User: How does a nanobody grip a surface where acidic side chains, which are costly to pull out of water, lie among greasy ones? That is the problem posed by this site on an ATP-binding protein from Opitutaceae.

Target: MNGVPLQLHEAILGQTGSGKSHLAKHKASHLKASGIGVLVLHMDIEPWPLACHSWQTDDPAEFLRMFWAARNCACFMELADAEVDKYDLGFHRCFTKGRHFGHRCFFVSQRAAQVHPAIRENCTSLALFSVQADPAKLWSKEFNDPVLLKAASLPPHCFYYKTNRYTPARLLKLSA

Starting nanobody: EVQLVESGGGLVQAGGSLRLSCVASGIISSKSNIAWYRQPPGNERDWVATIGEDRTAYADSVKGRFTVSRDNAKNTLYLQMNSLEPEDTATYYCWDMSRNIWGQGTLVTVSS

This is the structural model for those sequences.
Amino acid sequence: MNGVPLQLHEAILGQTGSGKSHLAKHKASHLKASGIGVLVLHMDIEPWPLACHSWQTDDPAEFLRMFWAARNCACFMELADAEVDKYDLGFHRCFTKGRHFGHRCFFVSQRAAQVHPAIRENCTSLALFSVQADPAKLWSKEFNDPVLLKAASLPPHCFYYKTNRYTPARLLKLSA
Amino acid sequence: EVQLVESGGGLVQAGGSLRLSCVASGIISSKSNIAWYRQPPGNERDWVATIGEDRTAYADSVKGRFTVSRDNAKNTLYLQMNSLEPEDTATYYCWDMSRNIWGQGTLVTVSS
Repeated sequence: MNGVPLQLHEAILGQTGSGKSHLAKHKASHLKASGIGVLVLHMDIEPWPLACHSWQTDDPAEFLRMFWAARNCACFMELADAEVDKYDLGFHRCFTKGRHFGHRCFFVSQRAAQVHPAIRENCTSLALFSVQADPAKLWSKEFNDPVLLKAASLPPHCFYYKTNRYTPARLLKLSA
Repeated sequence: EVQLVESGGGLVQAGGSLRLSCVASGIISSKSNIAWYRQPPGNERDWVATIGEDRTAYADSVKGRFTVSRDNAKNTLYLQMNSLEPEDTATYYCWDMSRNIWGQGTLVTVSS
């Protein structure tokens, strides 16, 4: 019991066009194929492919209702840029309390500097695509890993990945 | 409880046009994103188009040929399909993205 991580949450962060959504969809499709329920909040007009989810909504309130009603799901929260700044809807509670419901949470955002502190503190893994220097410093400090500073110089589709806070970031590249 | 019902499907010759309707049995907000999908025989459902409050989006395969619109007073979404080709043959579904509710589908067959 005490050796099992209670927080399996992940942040997937990067500027528009960096590849963050591709990685999120790839992870989601793998989880669904393995038989795990996949809940998606995607606040844009083009939906995620059906192969990537069990249930999807573009409505934050509807997502939260499903999140708290369901059990043992992988839950992807991909918010539009402006919505990260506007919402105090309690999404941070998905990351502080969702483990009691058996959920694994994935926060997908291009606003890496403006991620709620409770979300940052409760992510055990990180995929950091290209970001500006200030967000790179923030996440380098949060995960105590100076390699993450180099995310400010990443080309598209490259990212630093940390499976936990203790092992060094690895440079990876998306490809088919 | 909201139910979605598609209609307007049928047999049409290549190059022809057809207009599909999706009628909701309950109130659908003008701010809801509603999508059209299609399922060709023996294949998975593919996204076709979405209409939101102020925006529309189309799959590349239908851009310039299909137009989505809505009449909020009638709780009805329309898909105008022009320049139809045999590969457009499919069962067409509407989907309420906010409530995750699907219609039953309407069959469109395009003959050469």

Expert: It has to cover the nonpolar patches without stranding polar groups. Here the target presents a loop from D44 to W48, a helical L50, and a strand from W55 to T57 that leads into D58. All structures and binding outcomes here are computed, not measured. Numbering is sequential along each chain, with no antibody scheme, and each trial alters the parent sequence, the best binder so far.

User: What do N33E and A57S together do to binding?

Expert: Predicted binding becomes much weaker. The parent's N33, in CDR1, hydrogen-bonds to target D58, and its A57, in CDR2, rests against target I45. The variant has no reliable pose. Glutamate may repel D58, but the serine could also be responsible.

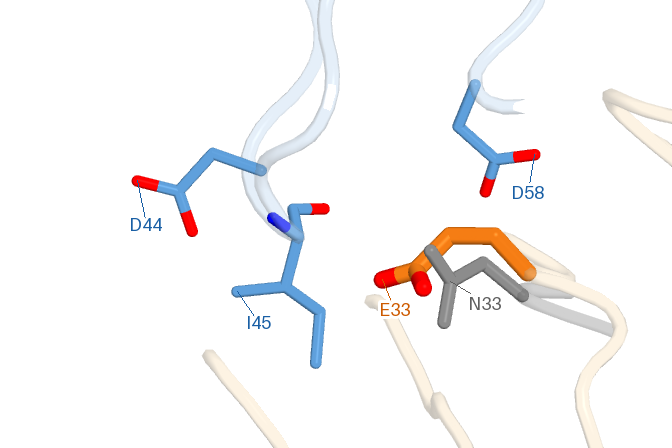
N33E laid onto the parent's pose near target D44, I45 and D58, with the old side chain gray, the new one orange and target residues blue. These views use one predicted model apiece and draw its polar contacts as dashes; the text counts only contacts that most of the models share.

User: How does N33F with R55G compare with the parent sequence?

Expert: It falls far short in predicted affinity, and its placement is uncertain. Phenylalanine cannot keep the hydrogen bond to target D58, while glycine gives up the salt bridge from R55, in CDR2, to target D44. Either loss could matter.

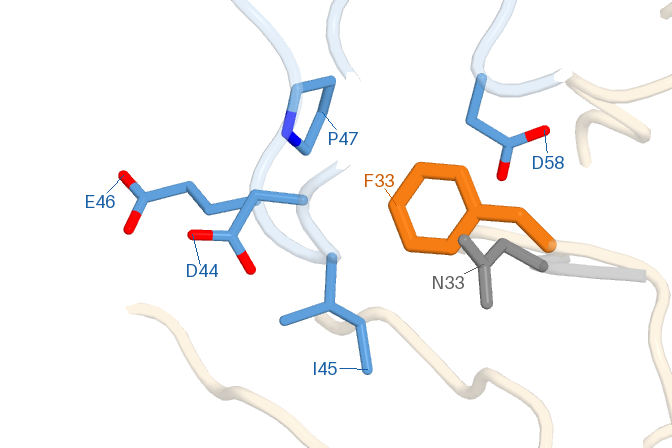
N33F laid onto the parent's pose beside target D44 to P47 and D58.

User: Do G52R and A57I make a weaker binder?

Expert: Yes, weaker by prediction. In CDR2, G52 only grazes target I45, whereas arginine lies against it and hydrogen-bonds to the backbone of target M43. Isoleucine keeps alanine's contact with I45 and adds target E46. Binder N33 and M97 gain contacts too, so the contacts do not explain the decline.

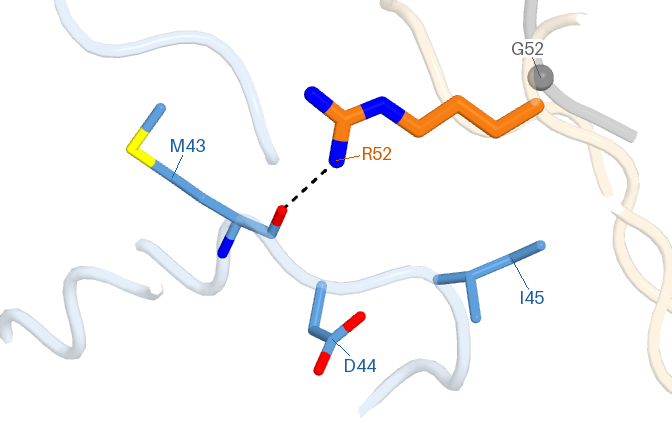
G52R with target M43, D44 and I45.

User: Would ordering M97A give me a better binder?

Expert: No, an equivalent one is expected, so the parent stays. M97, in CDR3, touches target P47 and D58, and its backbone hydrogen-bonds to target T57. Alanine loses P47, as does binder Y37, but keeps the rest and adds a backbone bond with D58. The backbone seems to matter more here than the side chain.

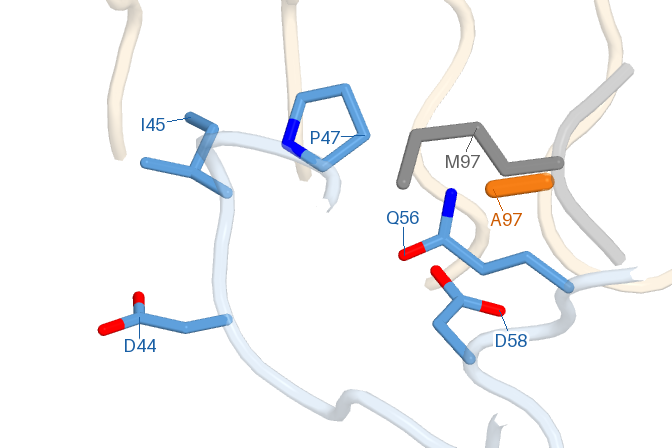
M97A with target D44, I45, P47, Q56 and D58.

User: What consequence does A57M have?

Expert: Modelled binding becomes much weaker. Alanine sits against target I45, and methionine leaves no dependable pose to inspect. Extra greasy bulk alone apparently does not suit this spot beside the acidic loop.

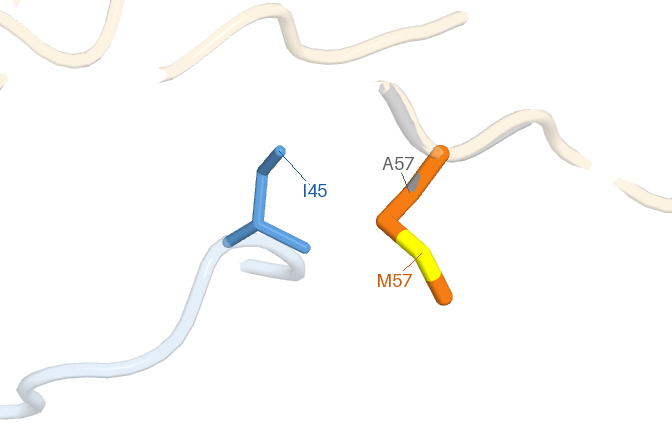
A57M laid onto the parent's pose next to target I45.

User: How does N100G measure up?

Expert: Its predicted affinity is far below the parent's. N100, in CDR3, leans on target W55, and the glycine variant cannot be placed with confidence. Removing the side chain may both forfeit that contact and loosen the loop.

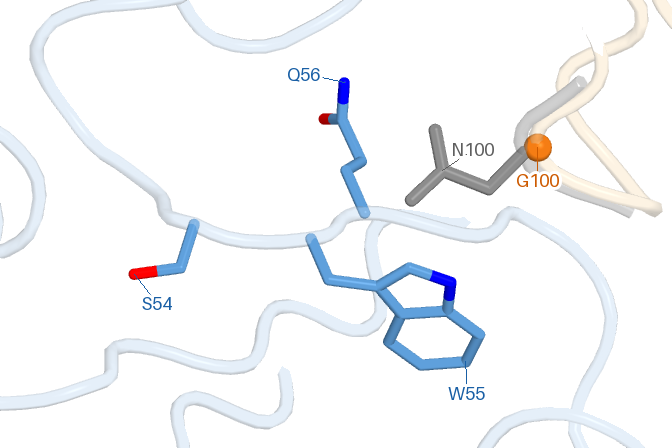
N100G with target S54, W55 and Q56.

User: Is the binder weaker with N33L and I51T?

Expert: Yes, it is predicted to be much weaker, with no settled pose. Leucine cannot reproduce the hydrogen bond from N33 to target D58. I51, in CDR2, only brushes target I45, but threonine might disturb the nanobody's own packing. This trial cannot separate the two.

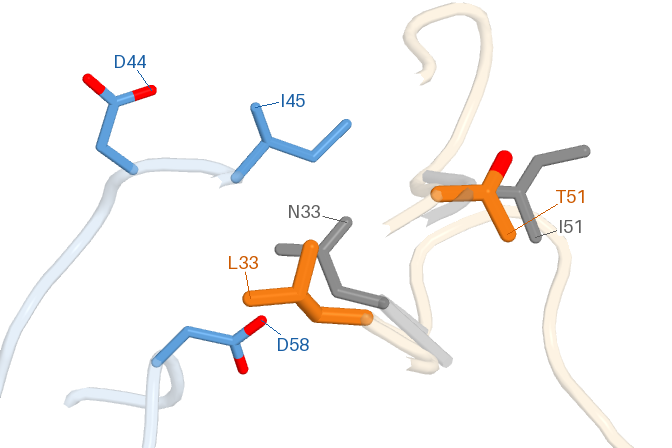
N33L and I51T laid onto the parent's pose near target D44, I45 and D58.

User: Would T50Y with R55Y be a better one to order?

Expert: No, the prediction is a far worse binder, without a trustworthy pose. T50, in CDR2, nestles against target I45 and hydrogen-bonds to its backbone, and a tyrosine may not fit there. The other tyrosine lacks the charge that pairs R55 with target D44.

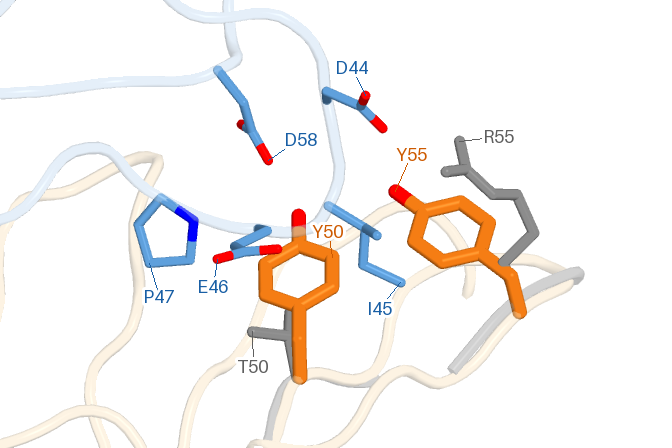
T50Y and R55Y laid onto the parent's pose beside target D44 to P47 and D58.

User: What effect do S98M and N100L have?

Expert: Computed binding weakens greatly, and the pose becomes uncertain. S98, in CDR3, hydrogen-bonds to target T57 through its backbone and also bonds to target D58, while N100 meets target W55. Both polar side chains become greasy, which may suit this stretch poorly, though neither can be blamed individually.

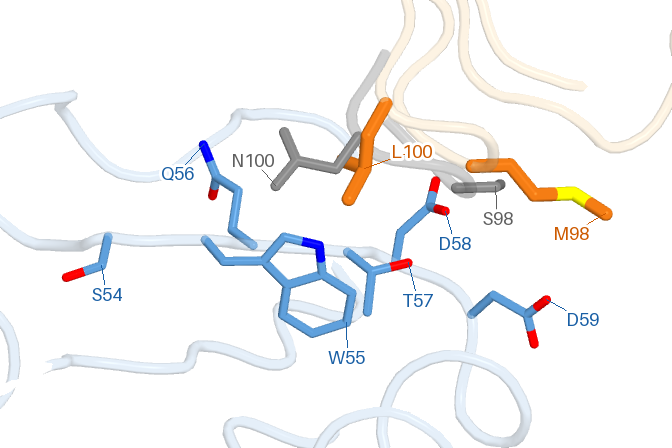
S98M and N100L with target S54 through D59.

User: Where does I51F stand against the parent?

Expert: Far behind in predicted affinity, with no convincing pose. Isoleucine hardly reaches target I45, so lost contact explains little. This position usually faces the nanobody's core, where a ring could distort CDR2.

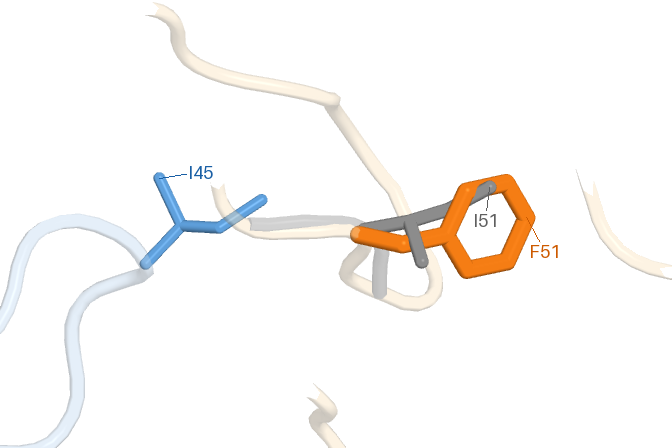
I51F laid onto the parent's pose near target I45.

User: Do S32G and A57K weaken binding?

Expert: No, it is predicted to be much stronger, and this variant becomes the parent sequence. Lysine keeps alanine's contact with target I45, extends along target E46 and forms a salt bridge with it. Position 32, in CDR1, makes no steady contact as serine or glycine. Charge pairing is a plausible explanation, and would distinguish lysine from methionine, but glycine may contribute by reshaping its loop.

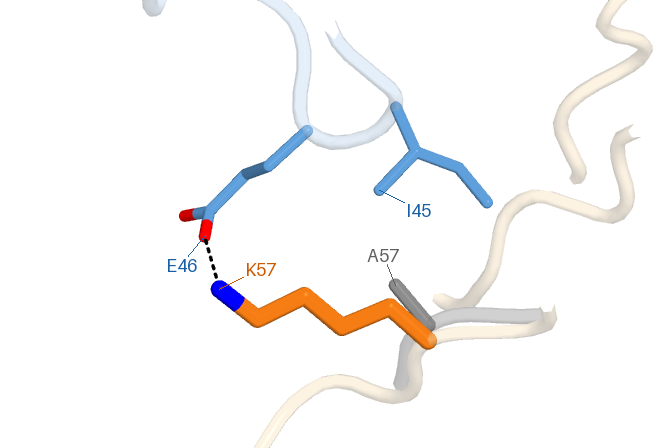
A57K with target I45 and E46.

User: Would ordering R55A improve on this new parent?

Expert: No, a worse binder is expected. Arginine forms a salt bridge with target D44 and lies against target I45, whereas alanine loses the bridge and scarcely reaches I45. As a lone substitution, it suggests that arginine's charge, reach or both are useful.

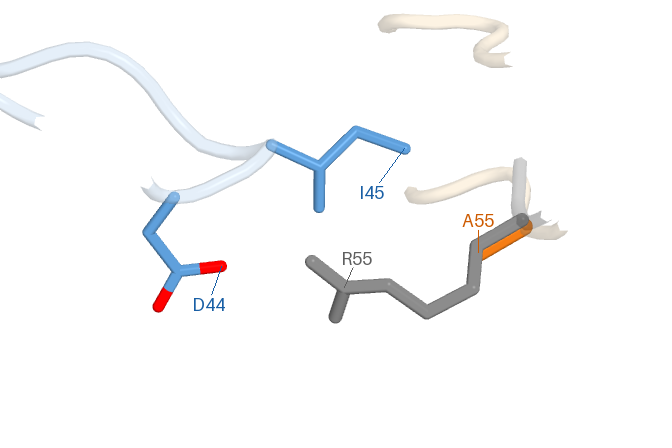
R55A with target D44 and I45.

User: What follows from M97Q together with N100S?

Expert: Predicted binding is about the same, and neither substitution is kept. Glutamine trades methionine's contact with target P47 for a hydrogen bond to the backbone of target D44, while still engaging target T57 and D58. Serine preserves the contact with target W55 and adds a bond to the backbone of target Q56. The new bonds may simply offset lost packing and displaced water.

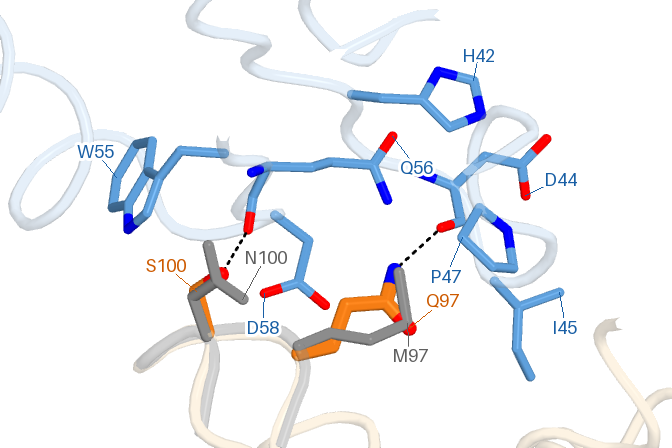
M97Q and N100S with target H42, D44, I45, P47, W55, Q56 and D58.

User: How does N33L alone compare with the parent?

Expert: It falls far short in modelled affinity. Leucine touches target I45 and D58 but loses asparagine's hydrogen bond to D58. Binder S98 picks up a bond to that aspartate, while binder M97 stops resting against it. Covering a carboxylate with a nonpolar group is probably costly, consistent with the earlier leucine and phenylalanine variants.

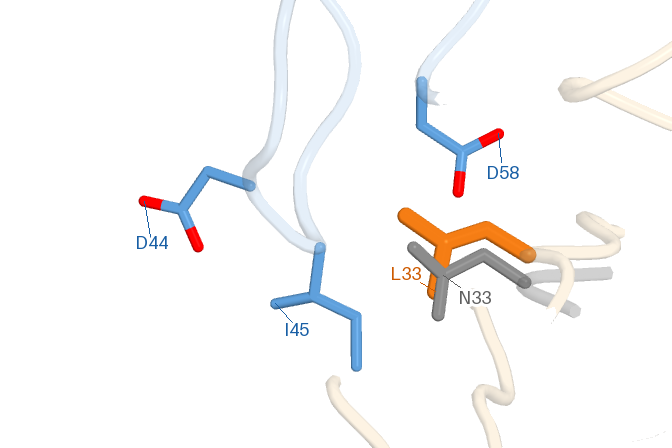
N33L with target D44, I45 and D58.

User: Do K57W and S98L make the binder weaker?

Expert: Yes, much weaker in the prediction, with no reliable pose. Tryptophan cannot keep lysine's salt bridge to target E46. Leucine puts a greasy branch where the backbone of S98 bonds to target T57 and D58. Either or both could be at fault.

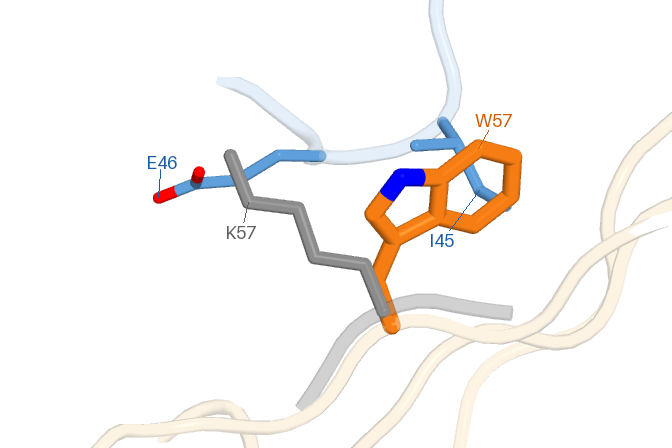
K57W laid onto the parent's pose beside target I45 and E46.

User: Would ordering S98K give me a better binder?

Expert: Yes, a better binder is predicted, and it becomes the parent sequence. Lysine retains serine's backbone bond to target T57 and reaches target D59 and E62. Its own bond to target D58 goes, but binder M97 gains a backbone bond there. No salt bridge appears, yet a positive charge near these acids may help, which methionine and leucine could not offer.

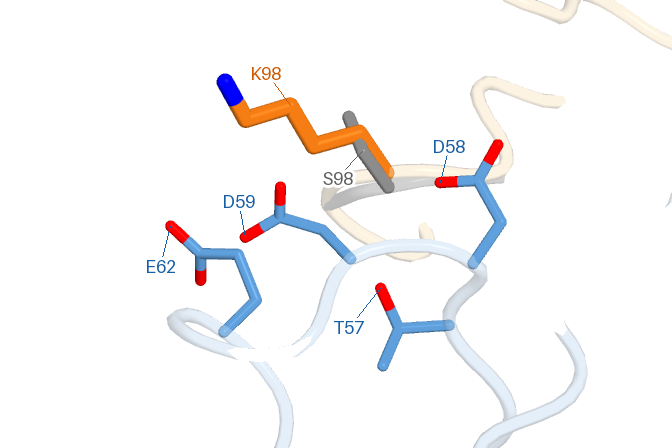
S98K with target T57, D58, D59 and E62.

User: Which design comes out best overall?

Expert: The one carrying S32G, A57K and S98K. It has a confidently modelled interface and is predicted to bind far better than the start.

Final nanobody: EVQLVESGGGLVQAGGSLRLSCVASGIISSKGNIAWYRQPPGNERDWVATIGEDRTKYADSVKGRFTVSRDNAKNTLYLQMNSLEPEDTATYYCWDMKRNIWGQGTLVTVSS

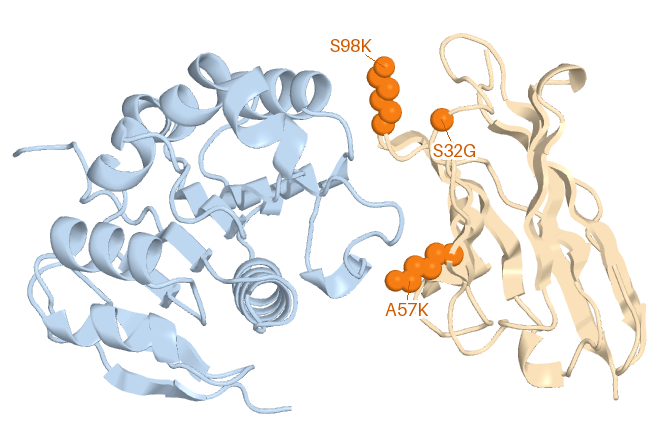
The whole final complex, with the target pale blue, the binder pale orange and side chains that differ from the start as orange spheres.

User: What does this target want from a binder?

Expert: The predictions favor positive side chains facing its acids: binder R55 at target D44, K57 at target E46, and K98 near target D59 and E62. The gain with K57 is never separated from S32G. They also favor asparagine at binder position 33, hydrogen-bonding to target D58, and a CDR3 backbone bonded to target T57 and D58.

Binder position 97 tolerates alanine, or glutamine alongside serine at 100. Position 100 seems to suit a small polar side chain against target W55. Binder T50 bonds to the backbone of target I45, while binder Y37, R45 and W102 cover target L50, and binder W47 and W95 cover target P47. None of those supporting residues is tested alone.

The predictions argue against leucine at binder position 33, alanine at 55, methionine at 57, phenylalanine at 51 and glycine at 100. Overall, they favor keeping the existing nonpolar contacts and meeting the target's acids with polar or positive groups instead of added hydrophobic bulk.